The target is an HTH luxR-type domain-containing protein from Gordonia, possibly just one domain of it, and the starting design is a 70-residue minibinder that meets it with two helices. All structures and effects described here are predictions, and none rests on a binding measurement.

Target sequence: MAAVVAEGDIFDAALAALIESAGYDATVVEPAQLTGLRNAAAILVRSAAMLGFVRRVPALRSVKIIFVGNGVAGFEHIRVSPRAPGAEEALHRALATAAGPPTPQSAPELANRVRLTERELEILRTYTLGATLRQTSRVHEIAESTVREHYRRVARRYEEAGRPIGNKAQLLVEFITDGWVRP

Starting design: SKELRRIYRDHMAEVSRRMSAIITRYAEGGLNKAELLKEIAELHKEPDAWDEPYMKVKAIVEKRERLHNQ

Predicted structure:
């Protein structure tokens, strides 16, 4: 897994999408969540402030850092220049250096994933795995209307990606396809 | 209400085991995507498998309330 440290702009998701197109699992991580981060093979930062913040987390000292930008002196990291010719290939080489070769399950499938928030996944896993609307609402301590709203929003996201959702059974099939639900 | 929660918990564990078995068969190549969808949809349609114990307890409570109000 490759973790993108959030800057709070549209390039957080864009960088995550580029990483996934190269065949790596990517997630966007808020700086406050870095102390709990586990299983990251690489951490991507776009600013000196975020580089400094990552380096202050003891559990992440051995994790490879990819700096997308000009980089900074005095820190060990792999630099990727986003405006240089071949920047996308440089990103792929940086990922291979930091995380090893991509998984066989493979760049096109990861690039086509519909991204959900952790909260959406928690709720809709319960719902699609067999719980009723009422049971799901009780497990997560939310209104039934809130569960329906999450379902409708996520189904719309799949539809906008060309993957129409006719019912919750189809949504579970798409979750399995995207790796959100595994055996 | 403790008994009702236990009935829900036992039912949800059973549904989870059956769903996990379906997904495992798919991952092992024993189902195609159309068969996977069909198996999931059939499991989603089994409200009687989890609702029946709940409805039995609810009926007992409602009967007690009617007798109390007489």

On binder helix 1, Tyr8 rests against target Gln135, Met12 against Ala131 and Gln135, and Val15 against Gly130. Further along, Met19 covers target Leu129 and Leu172, Ile23 meets Ile176 and Pro183, and Tyr26 also reaches Ile176.

On binder helix 2, Lys33, Leu36 and Leu37 surround target Val173, while Ile40 sits on Ala169 and Leu172. Binder His44 lies against target Lys168 and Ala169 and hydrogen-bonds to the backbone of Thr128. Each design below is made from, and compared with, the incumbent, meaning the best design so far.

## Design 1: L36M+I40A

Following L36M+I40A, predicted binding to the target is reduced. Binder Leu36 lies on target Val173 and Ile176, whereas methionine reaches Leu172 instead. Ala40 only grazes Ala169 and Leu172, which isoleucine covers. Binder Tyr8 gains a hydrogen bond to target Gln135, but thinner hydrophobic packing probably outweighs it. Either substitution could be responsible.

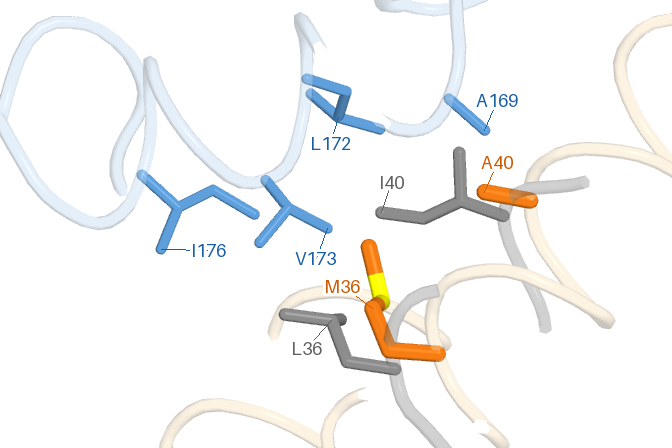
L36M+I40A, with old side chains gray, new ones orange, and target Ala169, Leu172, Val173 and Ile176 blue. Here and below, any dashes link polar atoms that lie close in one sampled model; the text goes by what most predictions agree on, which may be fewer bonds.

## Design 2: M19I+H44F

With M19I+H44F, the binder is predicted to bind much more weakly. It has no reliable placement, so only the old contacts offer clues. Phenylalanine cannot make the side-chain hydrogen bond from binder His44 to the target Thr128 backbone, and branched isoleucine may lack the reach of Met19 toward Leu129 and Leu172.

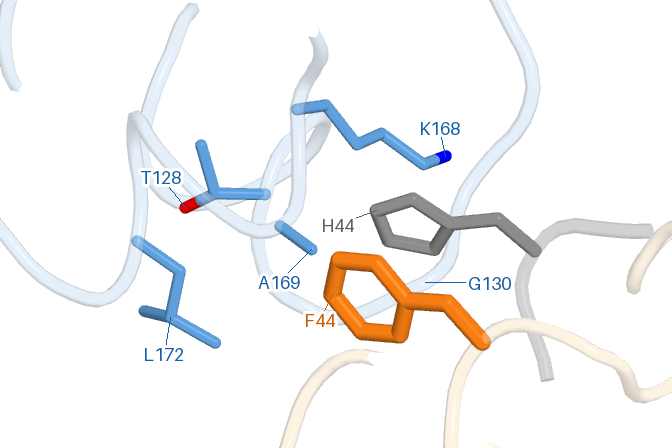
H44F beside target Thr128, Gly130, Lys168, Ala169 and Leu172.

## Design 3: M19G+Y26F

M19G+Y26F greatly weakens predicted affinity, and the binder's position becomes uncertain. Glycine removes the side chain covering target Leu129 and Leu172, and tends to destabilize helices. Phe26 keeps the ring with which tyrosine meets target Ile176. M19G is therefore the likelier cause, although the pair is not separated.

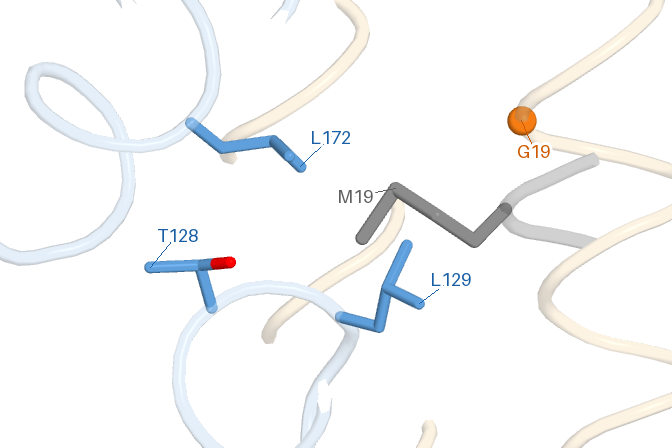
M19G with target Thr128, Leu129 and Leu172.

## Design 4: L37A

The L37A form is expected to grip the target less tightly. Binder Leu37 spans target Ala169, Gln170 and Val173, while alanine just brushes Ala169 and Val173. Binder Met12, Val15 and Leu36 also lose contact with Ala131, Gly130 and Ile176 respectively, though Tyr8 gains a hydrogen bond to Gln135. Leucine's bulk seems to help seat the whole interface.

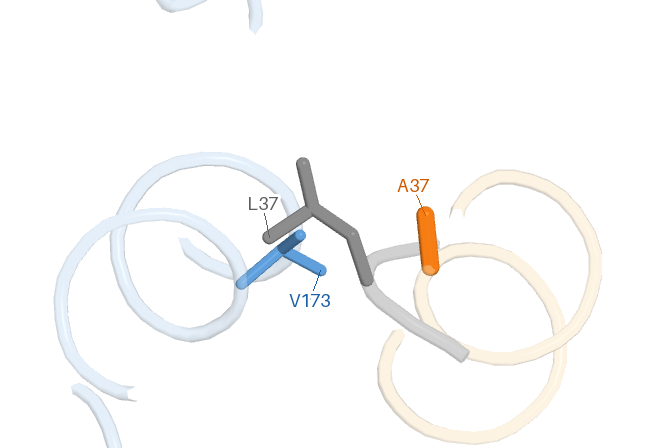
L37A near target Val173, with the old binder overlaid on the new pose.

## Design 5: M12V+I40F

The modelled interaction of the M12V+I40F variant loses much of the incumbent's strength, and no dependable pose emerges. Valine may be too short to follow binder Met12 onto target Ala131 and Gln135. A rigid phenyl ring may also crowd the space that Ile40 occupies over target Ala169 and Leu172.

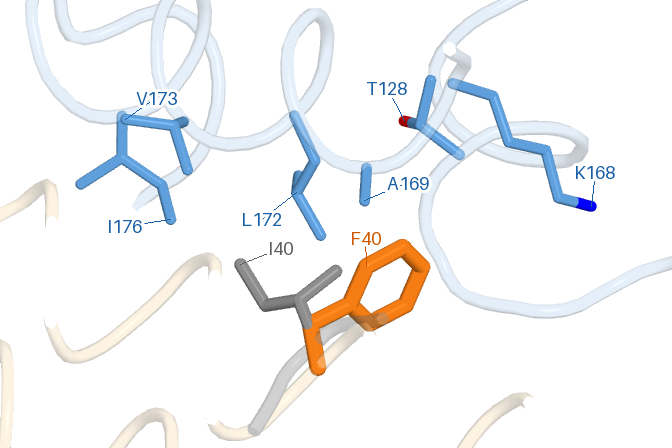
I40F overlaid on the earlier pose, among target Thr128, Lys168, Ala169, Leu172, Val173 and Ile176.

## Design 6: I40V+Y54E

Following I40V+Y54E, predicted binding is essentially unaltered, and the incumbent stays. The pose shifts, but binder Val40 still covers target Ala169 and Leu172, suggesting that a slightly smaller branched side chain can serve here. Neither tyrosine nor glutamate at binder position 54 holds a steady target contact.

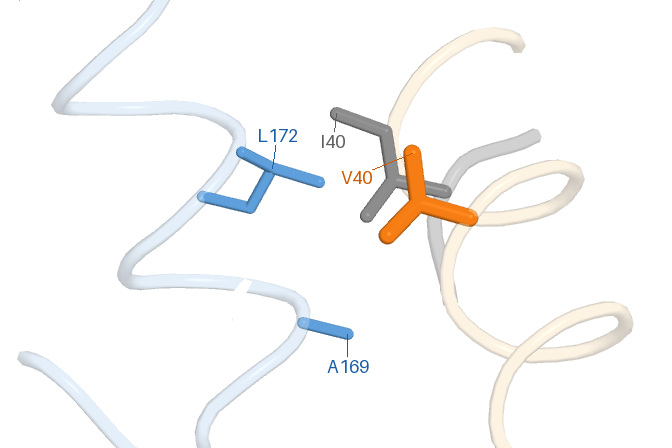
I40V with target Ala169 and Leu172, the old binder superimposed on the new pose.

## Design 7: R5E+K33R

After R5E+K33R, the binder is predicted to bind more strongly, and this design becomes the incumbent. Binder Arg33 keeps lysine's contact with target Val173 and adds a salt bridge to Glu174 and a hydrogen bond to Thr177. Its broad guanidinium group can serve several partners, which plausibly explains the gain. Position 5 has no steady contact either way, though an indirect contribution is possible. Binder Met12 and Val15 loosen from target Ala131 and Gly130.

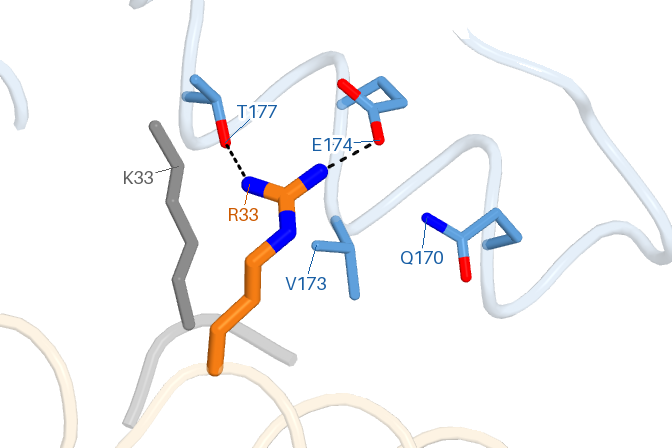
K33R with target Gln170, Val173, Glu174 and Thr177, the old binder overlaid on the new pose.

## Design 8: Y8K+M12K

Y8K+M12K sharply weakens predicted affinity. In the incumbent, binder Tyr8 lies on target Gln135 and hydrogen-bonds to it and to Arg134, while Met12 makes only glancing contacts. Neither lysine engages the target steadily. Binder Asp51 also loses its contact with target Thr132 and its salt bridge to Arg134. Added positive charge may be unwelcome near target Arg134 and Arg138.

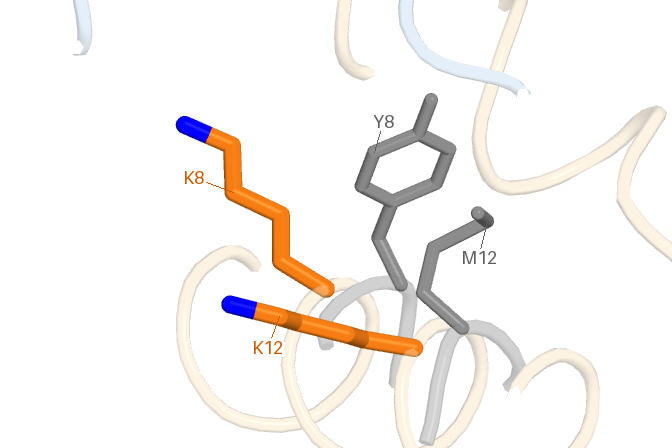
Y8K+M12K with the old binder overlaid on the new pose and no target residue close enough to draw.

## Design 9: A21V+Y54S

The A21V+Y54S form is predicted to hold the target less tightly. Binder Ala21 touches target Phe75 and Tyr54 skims Arg134, and neither replacement keeps that contact. Arg134 also loses its salt bridge with binder Asp51 and its packing with Met55, while Met12 regains target Ala131. The loosening around Arg134 may explain the decline, but its source is unresolved.

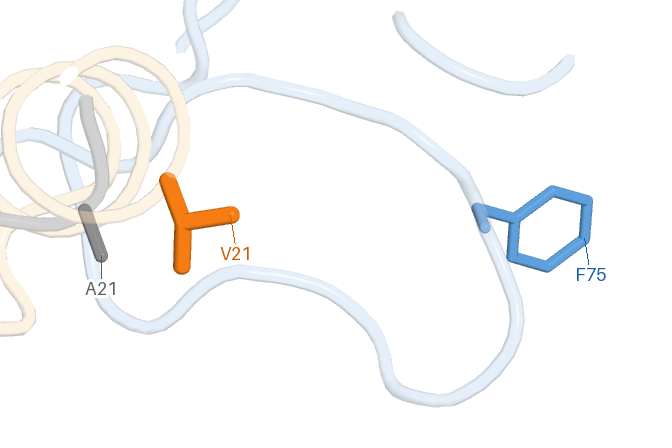
A21V beside target Phe75.

## Design 10: Y26D+D48S

The computed interaction of the Y26D+D48S variant falls far below the incumbent's, with no trustworthy pose. Binder Tyr26 lies against target Ile176 and Arg93, with a backbone hydrogen bond to the latter, while Asp48 hardly reaches Thr132. Aspartate at position 26 may be costly beside nonpolar Ile176, or removing the charge at 48 may matter more than its faint contact suggests.

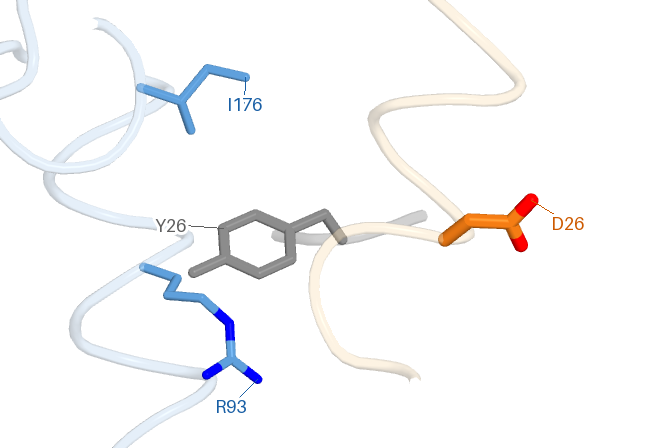
Y26D overlaid on the earlier pose, near target Arg93 and Ile176.

## Design 11: L36E+Y54A

Following L36E+Y54A, predicted binding is greatly reduced and the binder cannot be placed with confidence. Glutamate brings a charge to where binder Leu36 covers target Val173 and Ile176, and burying it there would probably be costly. Ala54 removes a ring that only skims target Arg134, but it may share the blame.

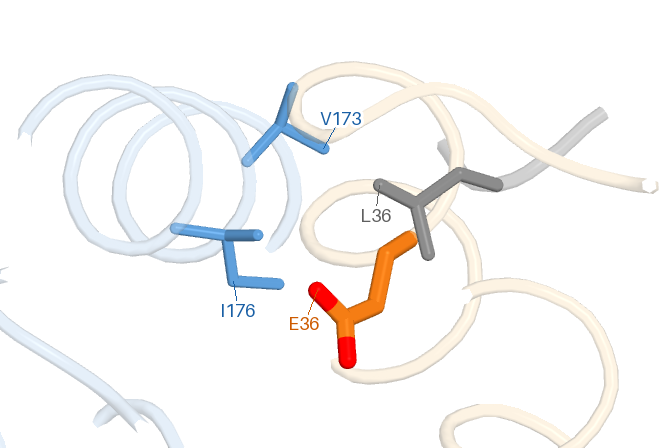
L36E superimposed on the earlier pose, with target Val173 and Ile176.

## Design 12: L36I

With L36I, the binder is expected to bind more weakly. Isoleucine only grazes target Val173 and Ile176, and binder Arg33 loses its hydrogen bond to Thr177. New packing of binder Met12 on Gln135 and Asp51 on Arg134 does not compensate. Because the two side chains are isomers, shape is the likely explanation: isoleucine branches closer to the backbone.

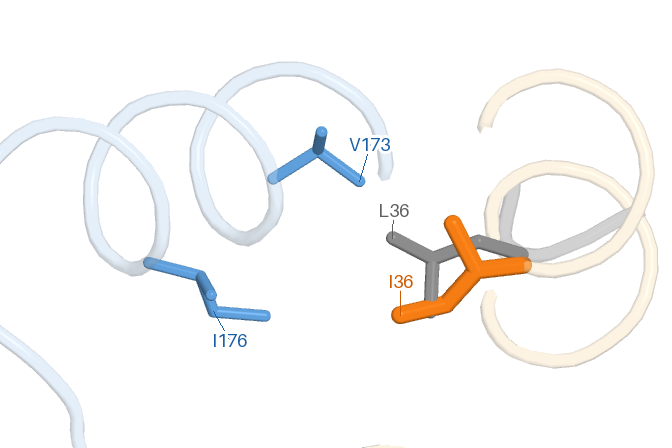
L36I with target Val173 and Ile176, the old binder overlaid on the new pose.

## Design 13: L37E+D51N

L37E+D51N lowers predicted affinity by a wide margin. Binder Glu37 touches and hydrogen-bonds to target Gln170 but gives up leucine's contacts with Ala169 and Val173. Neutral Asn51 cannot keep the salt bridge to target Arg134 and only brushes Thr132 and Gln135, while binder Met55 leaves Arg134 too. The new hydrogen bond appears a poor exchange for these combined losses.

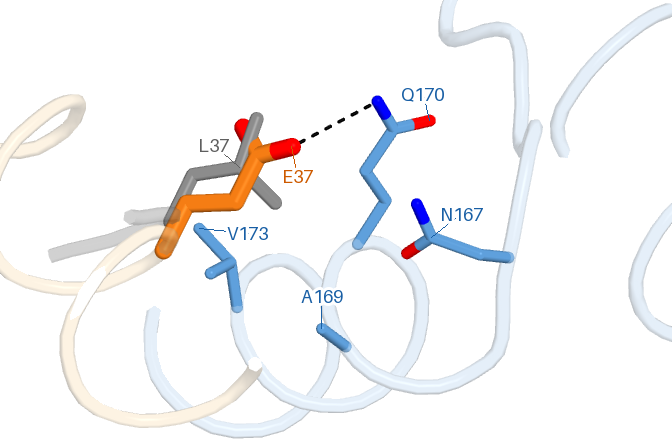
L37E among target Asn167, Ala169, Gln170 and Val173.

## Design 14: H44N+M55D

The H44N+M55D form has a much looser predicted grip. Binder Asn44 still touches target Lys168 but loses Ala169 and the hydrogen bond to the Thr128 backbone, perhaps because it is shorter than histidine. Asp55 replaces methionine's packing on target Arg134 with a salt bridge, but binder Asp51 loses its own and hydrogen-bonds to Thr132. The salt bridge thus merely moves, and the design has less packing at both substituted positions.

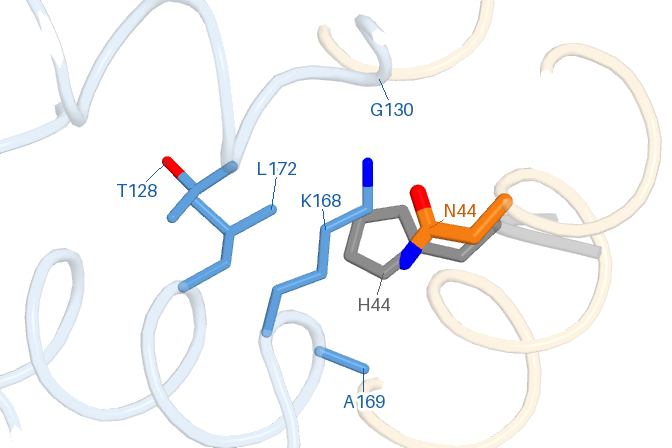
H44N with target Thr128, Gly130, Lys168, Ala169 and Leu172.

## Design 15: Y8L+P47A

The modelled interaction of the Y8L+P47A variant gains strength, making it the new incumbent. Binder Leu8 still rests on target Gln135, so tyrosine's hydrogen bonds appear dispensable. Ala47 only grazes target Gly130 and Thr132, where proline sat against Gly130. Meanwhile, binder Met12, Val15 and His44 gain packing on Gln135, Gly130 and Thr128 respectively. Removing a proline may let helix 2 settle better, though neither substitution can be credited alone.

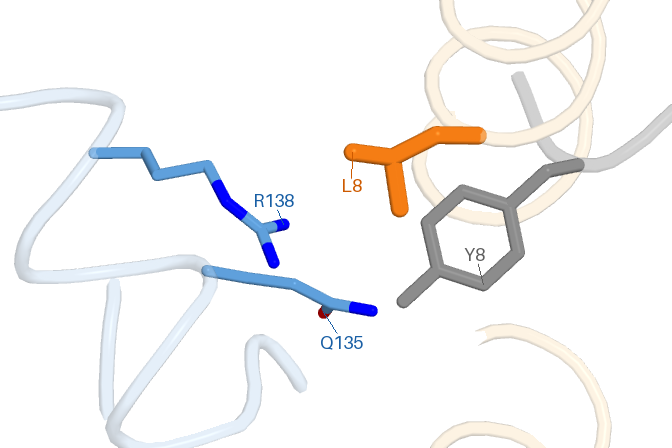
Y8L near target Gln135 and Arg138, with the old binder overlaid on the new pose.

## Design 16: L37I+I40M

Following L37I+I40M, predicted binding drops steeply, leaving no reliable pose. Binder Leu37 and Ile40 lie a helical turn apart and share target Ala169. Both replacements remain hydrophobic, so altered branching and length probably spoil the fit along the target helix that runs through Ala169 and Val173.

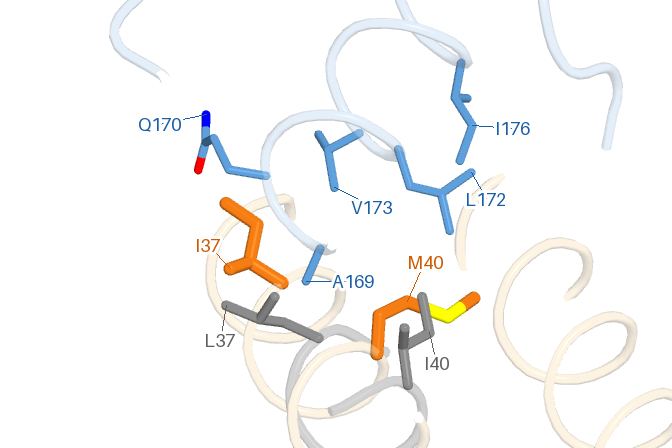
L37I+I40M with target Ala169, Gln170, Leu172, Val173 and Ile176.

## Design 17: T24V

With T24V, the binder is predicted to bind about as strongly as before, and the incumbent stays. Threonine and valine are similar in shape, and both make only marginal contact with target Pro183. Exchanging a hydroxyl for a methyl seems to matter little at this edge.

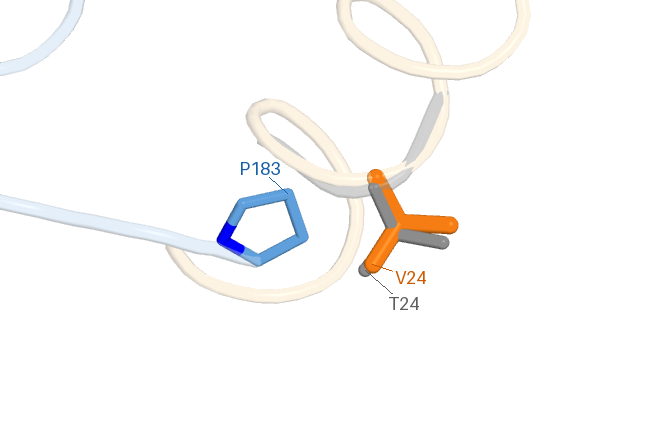
T24V next to target Pro183.

## Design 18: Y26S

Y26S improves predicted affinity and is carried forward. Binder Tyr26 rests on target Ile176, whereas serine has no steady target contact, so the contacts do not explain the gain. The ring is evidently dispensable here, which suggests that its loss alone does not account for the result with Y26D+D48S.

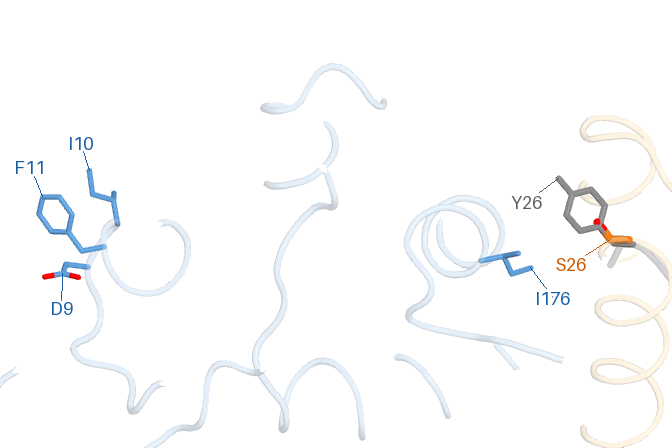
Y26S with target Asp9, Ile10, Phe11 and Ile176.

## The resulting binder

Design 18 is the best overall, carrying R5E+Y8L+Y26S+K33R+P47A. It is predicted to bind far better than the starting design, with a confidently modelled interface.

Final sequence: SKELERILRDHMAEVSRRMSAIITRSAEGGLNRAELLKEIAELHKEADAWDEPYMKVKAIVEKRERLHNQ

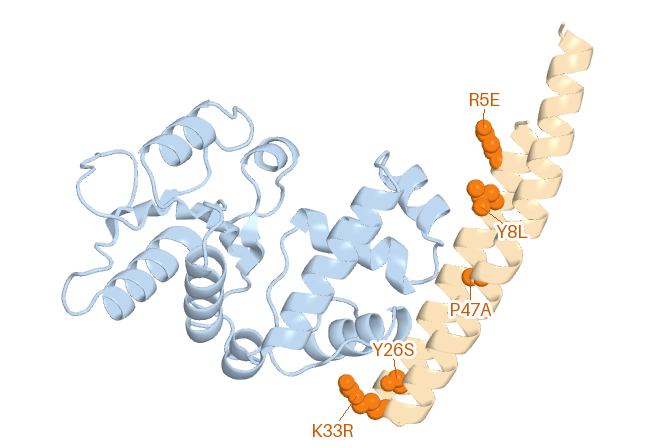
The whole final complex, with the target pale blue, the binder pale orange, and side chains that differ from the start as orange spheres.

## What the target wants

The predictions favor closely fitted hydrophobic side chains over target Leu129, Ala169, Leu172, Val173 and Ile176. Single substitutions support leucine at binder positions 36 and 37 most directly. Paired substitutions point to methionine at 19 and isoleucine or valine at 40. Binder Ile23 covers target Ile176 and Pro183, but is never varied.

Around this core, the favored polar residues are binder Arg33 for target Glu174 and Thr177, His44 for the Thr128 backbone, and Asp51 for Arg134 and Gln135, with Met55 lying against Arg134. Binder Leu8 and Met12 supply uncharged packing on target Gln135. Small serine suits position 26, and alanine at 47 is favored together with Leu8.

The predictions argue against shortening Leu37 or changing the branching of Leu36. With less certainty, since these changes come in pairs, they also disfavor acidic residues at 36 and 37, lysines at 8 and 12, glycine or isoleucine at 19, alanine or longer side chains at 40, and replacements for His44 that give up its hydrogen bond.